The binder covers a patch of riboflavin kinase where helices and neighbouring loops present phenylalanine and tyrosine rings, interspersed with prolines, a leucine and a serine. The structures and binding effects described here are all computed, not measured.

The target sequence is: MNLLNLKERLLIFLAQSGAYTKSLNMSTSTIAQHLGTSQQSASRILIQLEQNGYIEKIIVGKTTLIRLTNKGLEELRSLYVILKSIFEKPMEIVLEGRVFSGLGEGFYYISLPQYFEQIRERVGFTPYPGTLNIQLLSKDSIENRMLLERIADIPIDGFTNGQRTYGGAKCIKALFNGEQEAALIFVERTHYGKDVVEVIAPVYLRGKYNLRDGDKVFLKITLKTSTQNNNVLNAEAK

The starting design, a helical minibinder of 69 residues, is: QRFNPNLTGNEVAQHYLAYLMAKGLKEEMDALREKMMDVESDEDYEELYEEMEEEGLFDEEFKEFAEEQ

Modelled complex:
């Protein structure tokens, strides 16, 4: 008996066949044969994967090609990270990027007591009020950031003050430039894209590292081993 | 004239907010945050700096805090 459902098996098969680096000319007959199912079932699964944004169809002349989207790759990456943590090897994720100046919203949000008190209690440090904004440099860093947002395990609850409703956020602990205690913060109502990460720390990072816009920095995130694995699995159960 | 000519008005406002946070002065933080919400430019931050200086907010304890950042 196969433990994976047919959708997961199809995504894996497409990735094994190279659908993340190129578009594939793959028939429903071939897919059905691989999955051990009917062509009708294979066709329905493809439609569902396309409708949910995990694959895309590309028309070249009379031929329809299939490719995994970034969302499809991220789904497989999330499964990979969960499975890897079960086998008791630490997983280390690196983000590389350049510092830039935002619109100033970070100091507003982080300075609200209802946010910084939760950060102190749950992340473990009192943040310097503000975020360091980092534009990610590579496709790998952007994909890693997308994955980190899915698995971030420290919730920061939203609240209302009677006039406004403030969204929640999620944090995950990180090391700035491999050494400085920090965290990534994924704010629910961000207007930044998936190529930006916001960093909080107990110190003024720009001062400590003499940072200017355009300077290269990196973040190192160590995922928990199998003995501390429960938080990753519980984050998925929300 | 400035206690630290290398700091912009924006940086001084942020350091002062961090200073108030470290001291647990929540009402003063709220007041500063409201003033910062009205700032739309670097020039506005320089005006805020002058206002804060005229109010005598930059005591020696803050100046030392800001230099450590």
């Amino acid at each position: 008996m196969n433990l994976l459902n047919l959708k997961e098996r199809l995504l894996i098969f497409l990735a094994q066949s190279g659908a993340y680096t190129k578009s594939l000319n793959m028939s429903t007959s071939t897919i059905a044969q691989h999955l051990g199912t009917s062509q009708q079932s294979a066709s329905r699964i493809l439609i569902q994967l396309e409708q949910n944004g995990y694959i895309e169809k590309i028309i070249v002349g009379k031929t329809t090609l299939i490719r995994l989207t970034n969302k499809g790759l991220e789904e497989l990456r999330s499964l990979y990270v969960i499975l890897k943590s079960i086998f008791e090897k630490p997983m280390e994720i690196v983000l590389e990027g350049r510092v830039f100046s935002g619109l100033g919203e970070g100091f507003y949000y982080i300075s609200l007591p209802q946010y910084f008190e939760q950060i102190r209690e749950r992340v473990g440090f009192t943040p310097y009020p503000g975020t360091l904004n980092i534009q990610l440099l590579s496709k790998d860093s952007i994909e890693n950031r997308m994955l980190l947002e899915r698995i971030a395990d420290i919730p920061i609850d939203g609240f209302t003050n009677g006039q406004r409703t403030y969204g929640g956020a999620k944090c995950i602990k990180a090391l700035f430039n491999g050494e400085q205690e920090a965290a990534l913060i994924f704010v629910e109502r961000t207007h930044y894209g998936k190529d930006v990460v916001e960093v909080i720390a107990p110190v003024y990072l720009r001062g400590k590292y003499n940072l200017r816009d355009g300077d290269k920095v990196f973040l190192k995130i160590t995922l928990k081993t199998s003995t501390q694995n429960n938080n990753v699995l519980n984050a998925e159960a929300k | 004239q400035r206690f630290n000519p290398n700091l912009t008005g924006n940086e001084v406002a942020q350091h002062y907010l961090a200073y108030l946070m470290a001291k647990g002065l929540k009402e003063e933080m709220d007041a500063l945050r409201e003033k910062m919400m009205d700032v739309e430019s670097d020039e506005d931050y320089e005006e805020l700096y002058e206002e804060m200086e005229e109010e005598g907010l930059f005591d020696e304890e803050f100046k030392e805090f800001a230099e450590e950042q």

The binder meets this patch mainly through its first two helices. Every residue numbered above 100 in what follows belongs to the target, and the rest belong to the binder. Each trial makes one change to the best design so far, and only an improvement is carried forward.

Should isoleucine be adopted in place of Met21, the target is predicted to be held more weakly. Methionine at this position in the first helix lies against the target's Phe116 and Pro129. The variant cannot be placed on the target with confidence, so its contacts are unknown. Isoleucine is also hydrophobic, but it branches next to the backbone and may lack the reach and flexibility needed here.

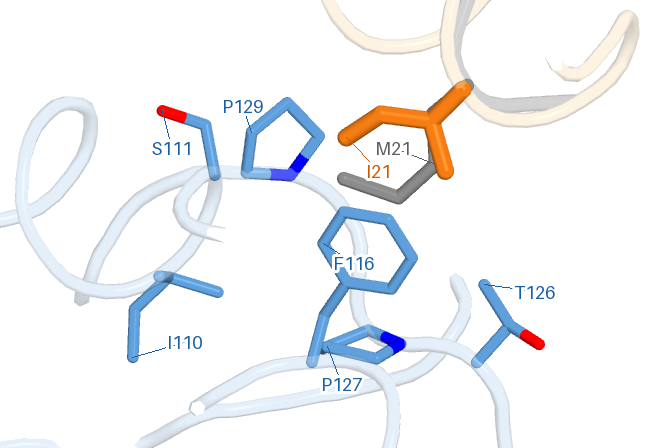
Isoleucine (orange) in place of Met21 (gray), with target residues including Phe116 and Pro129 in blue. These views use one predicted model apiece and draw its polar contacts as dashes; a bond that most other predictions lack is treated as absent in the text.

With tyrosine in place of Met21, predicted affinity for the target decreases sharply. Again no reliable binding arrangement emerges. A plausible reading is that the space beside Phe116 and Pro129 accommodates a slender, pliable chain much more readily than a rigid ring with a polar tip. Met21 stays.

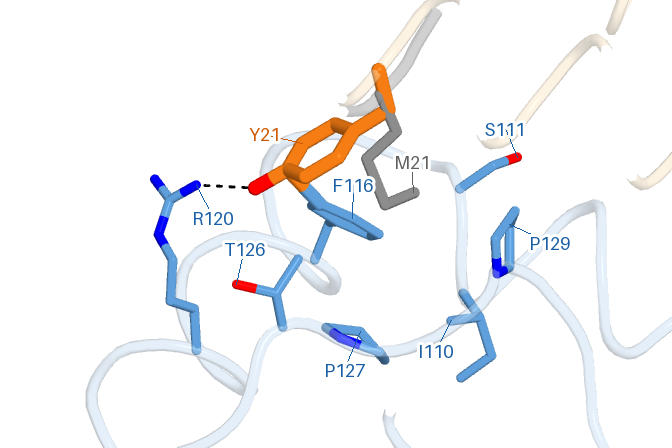
Tyrosine in place of Met21, near the target's Phe116, Arg120 and Pro129.

The variant with phenylalanine in place of Leu17 looks, in the model, like a better binder than the starting design. Leucine, in the first helix, touches the target's Ser111 and Pro129. Phenylalanine keeps both and also reaches Phe107, although the binder's Arg33 loses contact with Tyr108. A flat ring of this size probably fits well between the target's proline and aromatic ring. Phe17 is carried forward.

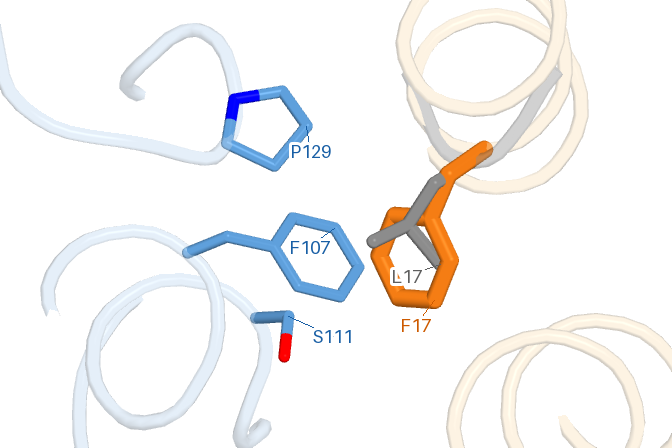
Phenylalanine in place of Leu17, with the target's Phe107, Ser111 and Pro129.

Should lysine be adopted in place of Met37, the target is expected to be held more tightly. Methionine in the second helix rests on Tyr108, which lysine only grazes. Elsewhere, Ala13 and Gln14 gain contact with Phe107 and Met36 with Tyr108, while Glu11 no longer packs against Tyr204, nor Met21 against Pro129. A charged side chain may suit this edge of the interface and let its neighbours settle onto the two rings. Lys37 joins Phe17 in the best design so far.

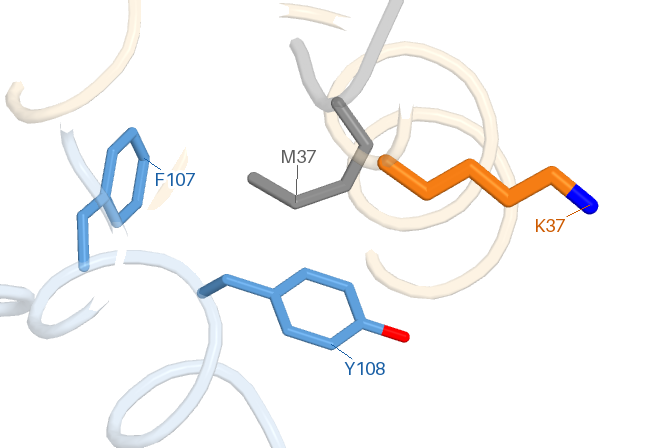
Lysine in place of Met37, with the target's Phe107 and Tyr108.

With isoleucine in place of Gln14, computed affinity decreases. This first-helix position keeps its contact with Phe107 and adds Tyr128, and Met21 regains Pro129. However, Ala13 leaves Phe107, Met36 leaves Tyr108, and Arg33 loses its hydrogen bond to the backbone of Ser111. The extra local packing seems to come at the expense of the wider fit, and Gln14 is retained.

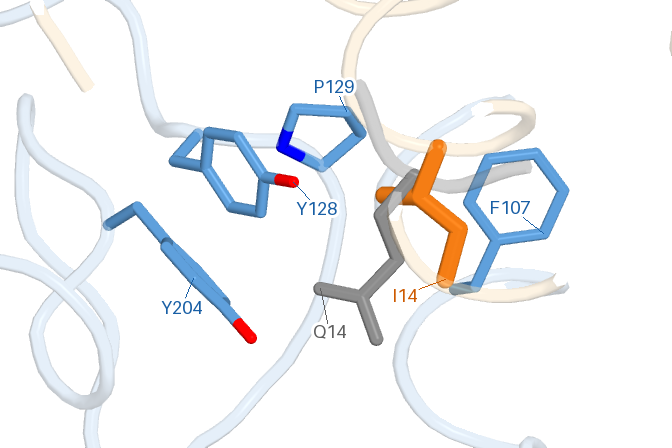
Isoleucine in place of Gln14, with the target's Phe107, Tyr128, Pro129 and Tyr204.

As modelled, the variant with leucine in place of Met21 looks like a worse binder than the best design so far. Both side chains touch Phe116, and the only contact lost is between Arg33 and Leu112. That explains little, but taken with isoleucine and tyrosine, the result suggests that this position prefers an unbranched, flexible chain.

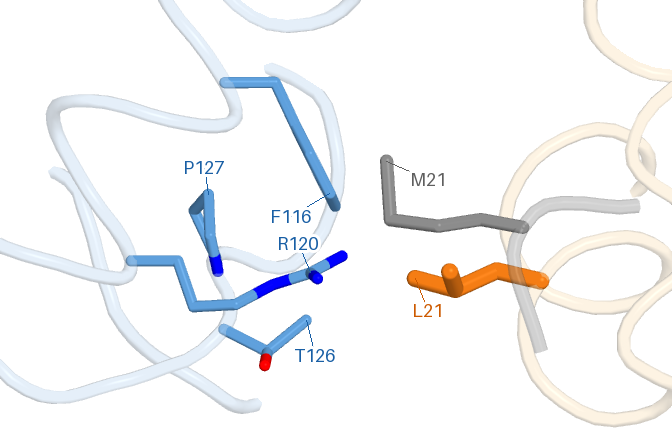
Leucine in place of Met21, with the target's Phe116, Arg120, Thr126 and Pro127.

Should glycine be adopted in place of Met29, the target is predicted to be held far more weakly. Methionine reaches from the second helix to Phe116, whereas glycine makes no lasting contact. Lys37 gains Tyr108, but Ala13, Met36 and Gln69 part from Phe107, Tyr108 and Tyr128, respectively. Glycine both removes a hydrophobic side chain and tends to loosen helices, which may explain such widespread effects.

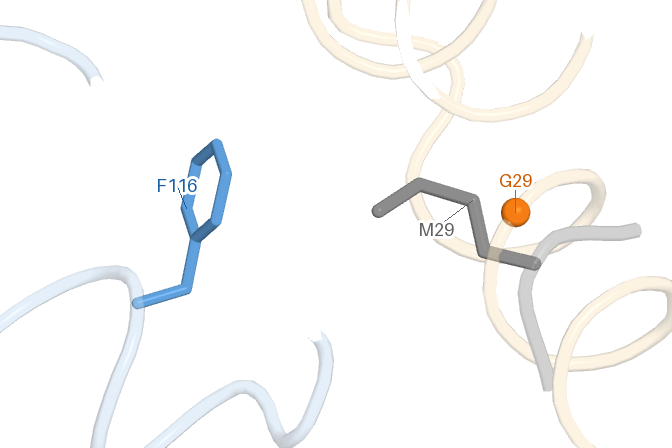
Glycine in place of Met29, beside the target's Phe116.

With phenylalanine in place of Ala13, modelled affinity decreases. Alanine in the first helix already touches Phe107, and the much larger ring finds no additional partner. Met21 picks up Pro129, while Met36 loses Tyr108. A small side chain here probably lets the helix sit close to Phe107, so pairing one aromatic ring with another need not help.

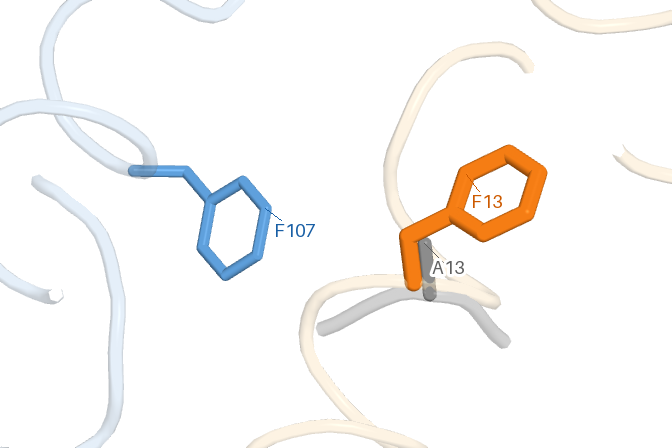
Phenylalanine in place of Ala13, beside the target's Phe107.

The variant with tryptophan in place of Phe17 is predicted to be a worse binder than the best design so far. Tryptophan meets the same Phe107, Ser111 and Pro129, so the contacts alone do not account for the decline. Its double ring may be too broad to lie comfortably among them.

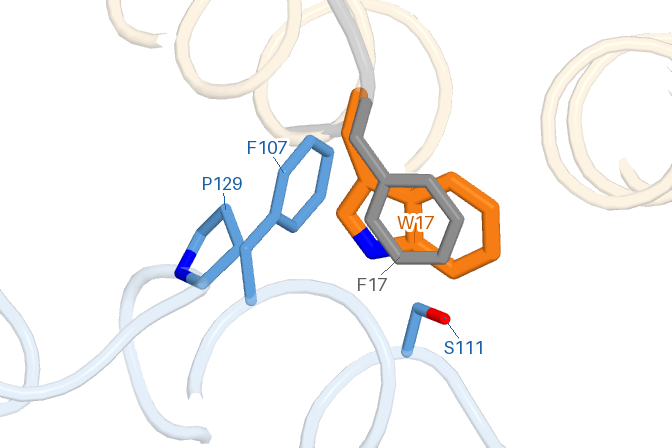
Tryptophan in place of Phe17, with the target's Phe107, Ser111 and Pro129.

Should leucine be restored in place of Phe17, the target is expected to be held far more weakly. With Lys37 now present, leucine touches all three of phenylalanine's partners, including Phe107. Met21 gains Pro129, but Ala13 loses Phe107 and Gln69 loses Tyr128. Merely reaching Phe107 therefore appears insufficient, and the shape of a single flat ring probably matters. Phe17 stays.

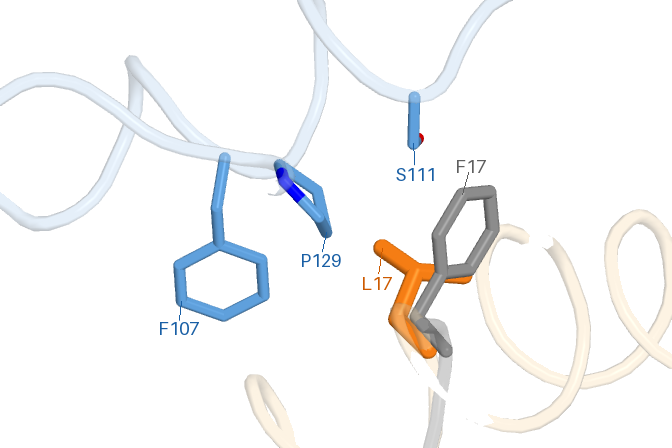
Leucine in place of Phe17, with the target's Phe107, Ser111 and Pro129.

With tryptophan in place of His15, predicted affinity falls steeply. Histidine in the first helix forms a hydrogen bond to Tyr128 and nestles against both that ring and Tyr204. The model gives no dependable placement for the variant. Tryptophan can also donate a hydrogen bond, but its greater bulk and differently positioned nitrogen probably cannot reproduce histidine's geometry.

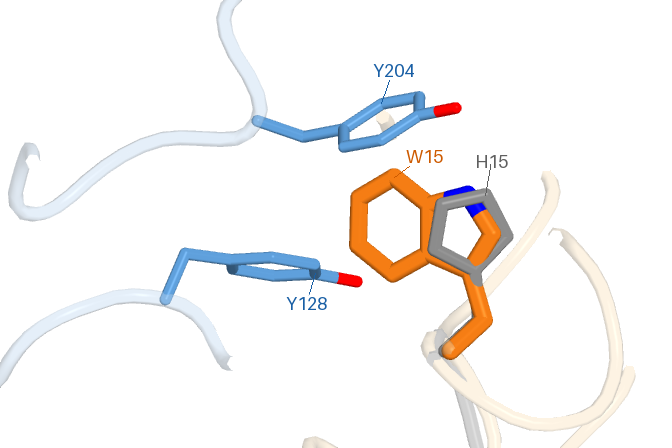
Tryptophan in place of His15, with the variant overlaid on the earlier design's pose beside the target's Tyr128 and Tyr204.

The variant with isoleucine in place of Met36 looks, in the model, like a far better binder than the best design so far. Either residue lies against Phe107 and Tyr108 from the second helix. Elsewhere, Met21 gains Pro129 and Lys37 gains Tyr108, while Gln69 loses Tyr128. Since the direct partners are unchanged, the benefit may come from a compact, branched chain fitting the rings more snugly and giving up less freedom on binding. Ile36 is carried forward.

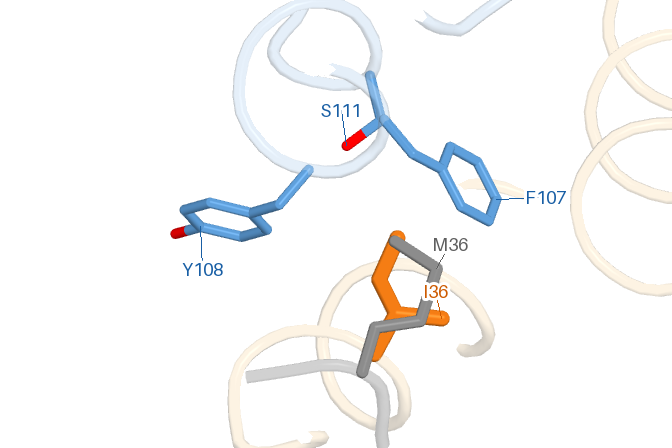
Isoleucine in place of Met36, with the target's Phe107, Tyr108 and Ser111.

Should alanine be adopted in place of His15, the target is predicted to be held much more weakly. The hydrogen bond to Tyr128 and the contact with Tyr204 disappear, and alanine instead touches His191 in an altered binding arrangement. Met21 also leaves Pro129, and Gln69 leaves Tyr204. With both a larger and a smaller replacement faring badly, His15 appears to help fix the binder's position.

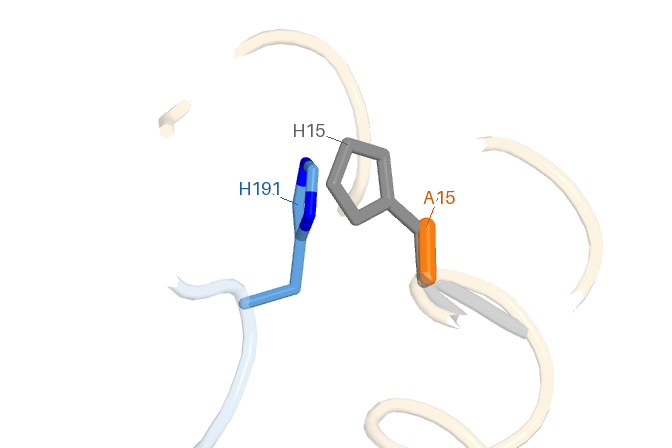
Alanine in place of His15, with the earlier binder overlaid on the new pose beside the target's His191.

With proline in place of Arg33, computed affinity decreases. Arginine in the second helix lies along Tyr108, Ser111, Leu112 and Pro113 and donates a hydrogen bond to the Ser111 backbone. Proline keeps the first three contacts but loses Pro113 and the bond. Asp30 gains Pro113, Met21 trades Pro129 for Thr126, and Gln69 leaves Tyr204. The missing hydrogen bond and proline's tendency to distort helices could both contribute.

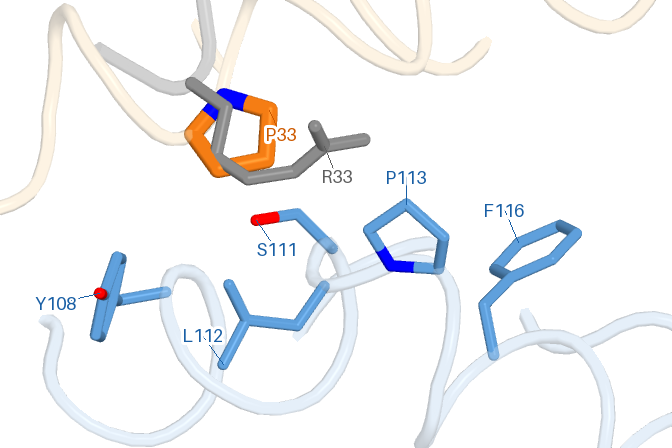
Proline in place of Arg33, with the target's Tyr108, Ser111, Leu112 and Pro113.

As modelled, the variant with leucine in place of Gln69 looks like neither a better nor a worse binder than the best design so far. Both residues touch Tyr204 from the binder's terminal loop. A chain end is often mobile, which may be why added hydrophobicity makes little difference. Gln69 is retained.

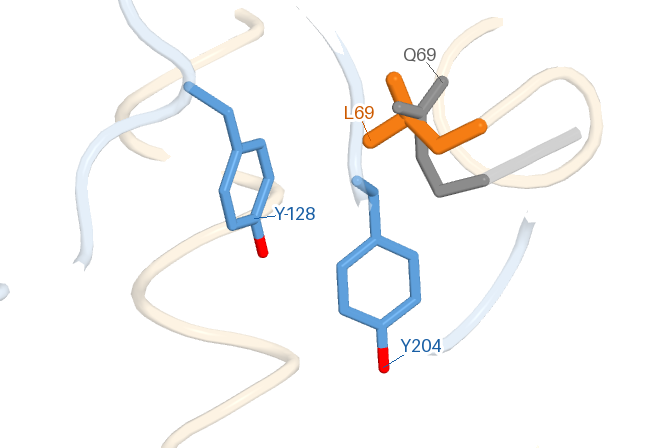
Leucine in place of Gln69, with the target's Tyr128 and Tyr204.

The best design overall combines Phe17, Ile36 and Lys37 and is predicted to bind far better than the starting design, with a confidently modelled interface. Its sequence is: QRFNPNLTGNEVAQHYFAYLMAKGLKEEMDALREKIKDVESDEDYEELYEEMEEEGLFDEEFKEFAEEQ

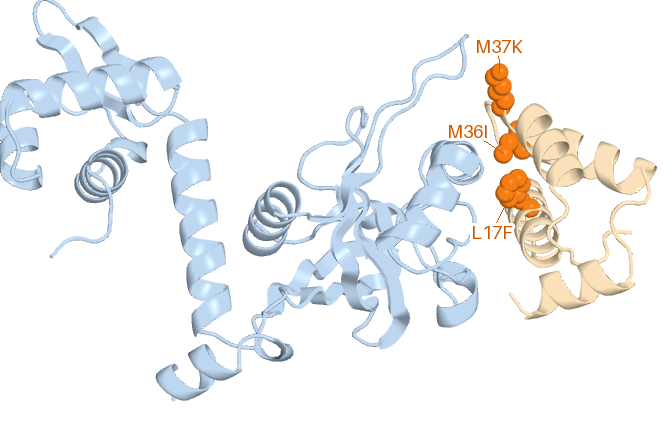
The final complex, with the target in pale blue, the binder in pale orange and the side chains that differ from the start as orange spheres.

Against this target, the predictions favor side chains closely matched in shape to its aromatic surface. On the binder's first helix, that means phenylalanine at 17 among Phe107, Ser111, Phe116 and Pro129, flexible methionine at 21 against Phe116 and Pro129, and histidine at 15, hydrogen bonded to Tyr128 beside Tyr204. Small alanine at 13 and polar glutamine at 14 are preferred to the more hydrophobic alternatives tried.

On the second helix, the predictions favor branched isoleucine at 36 against Phe107 and Tyr108, lysine over methionine at 37, and arginine at 33 to reach the Ser111 backbone. Methionine is much preferred to glycine at 29, although it is not among the final design's direct contacts, while position 69 accepts either glutamine or leucine. The predictions argue against glycine or proline at the helical positions tested, branching or a ring at 21, and extra bulk at 13, 15 or 17. A new local contact is best judged by what happens to the rest of the interface.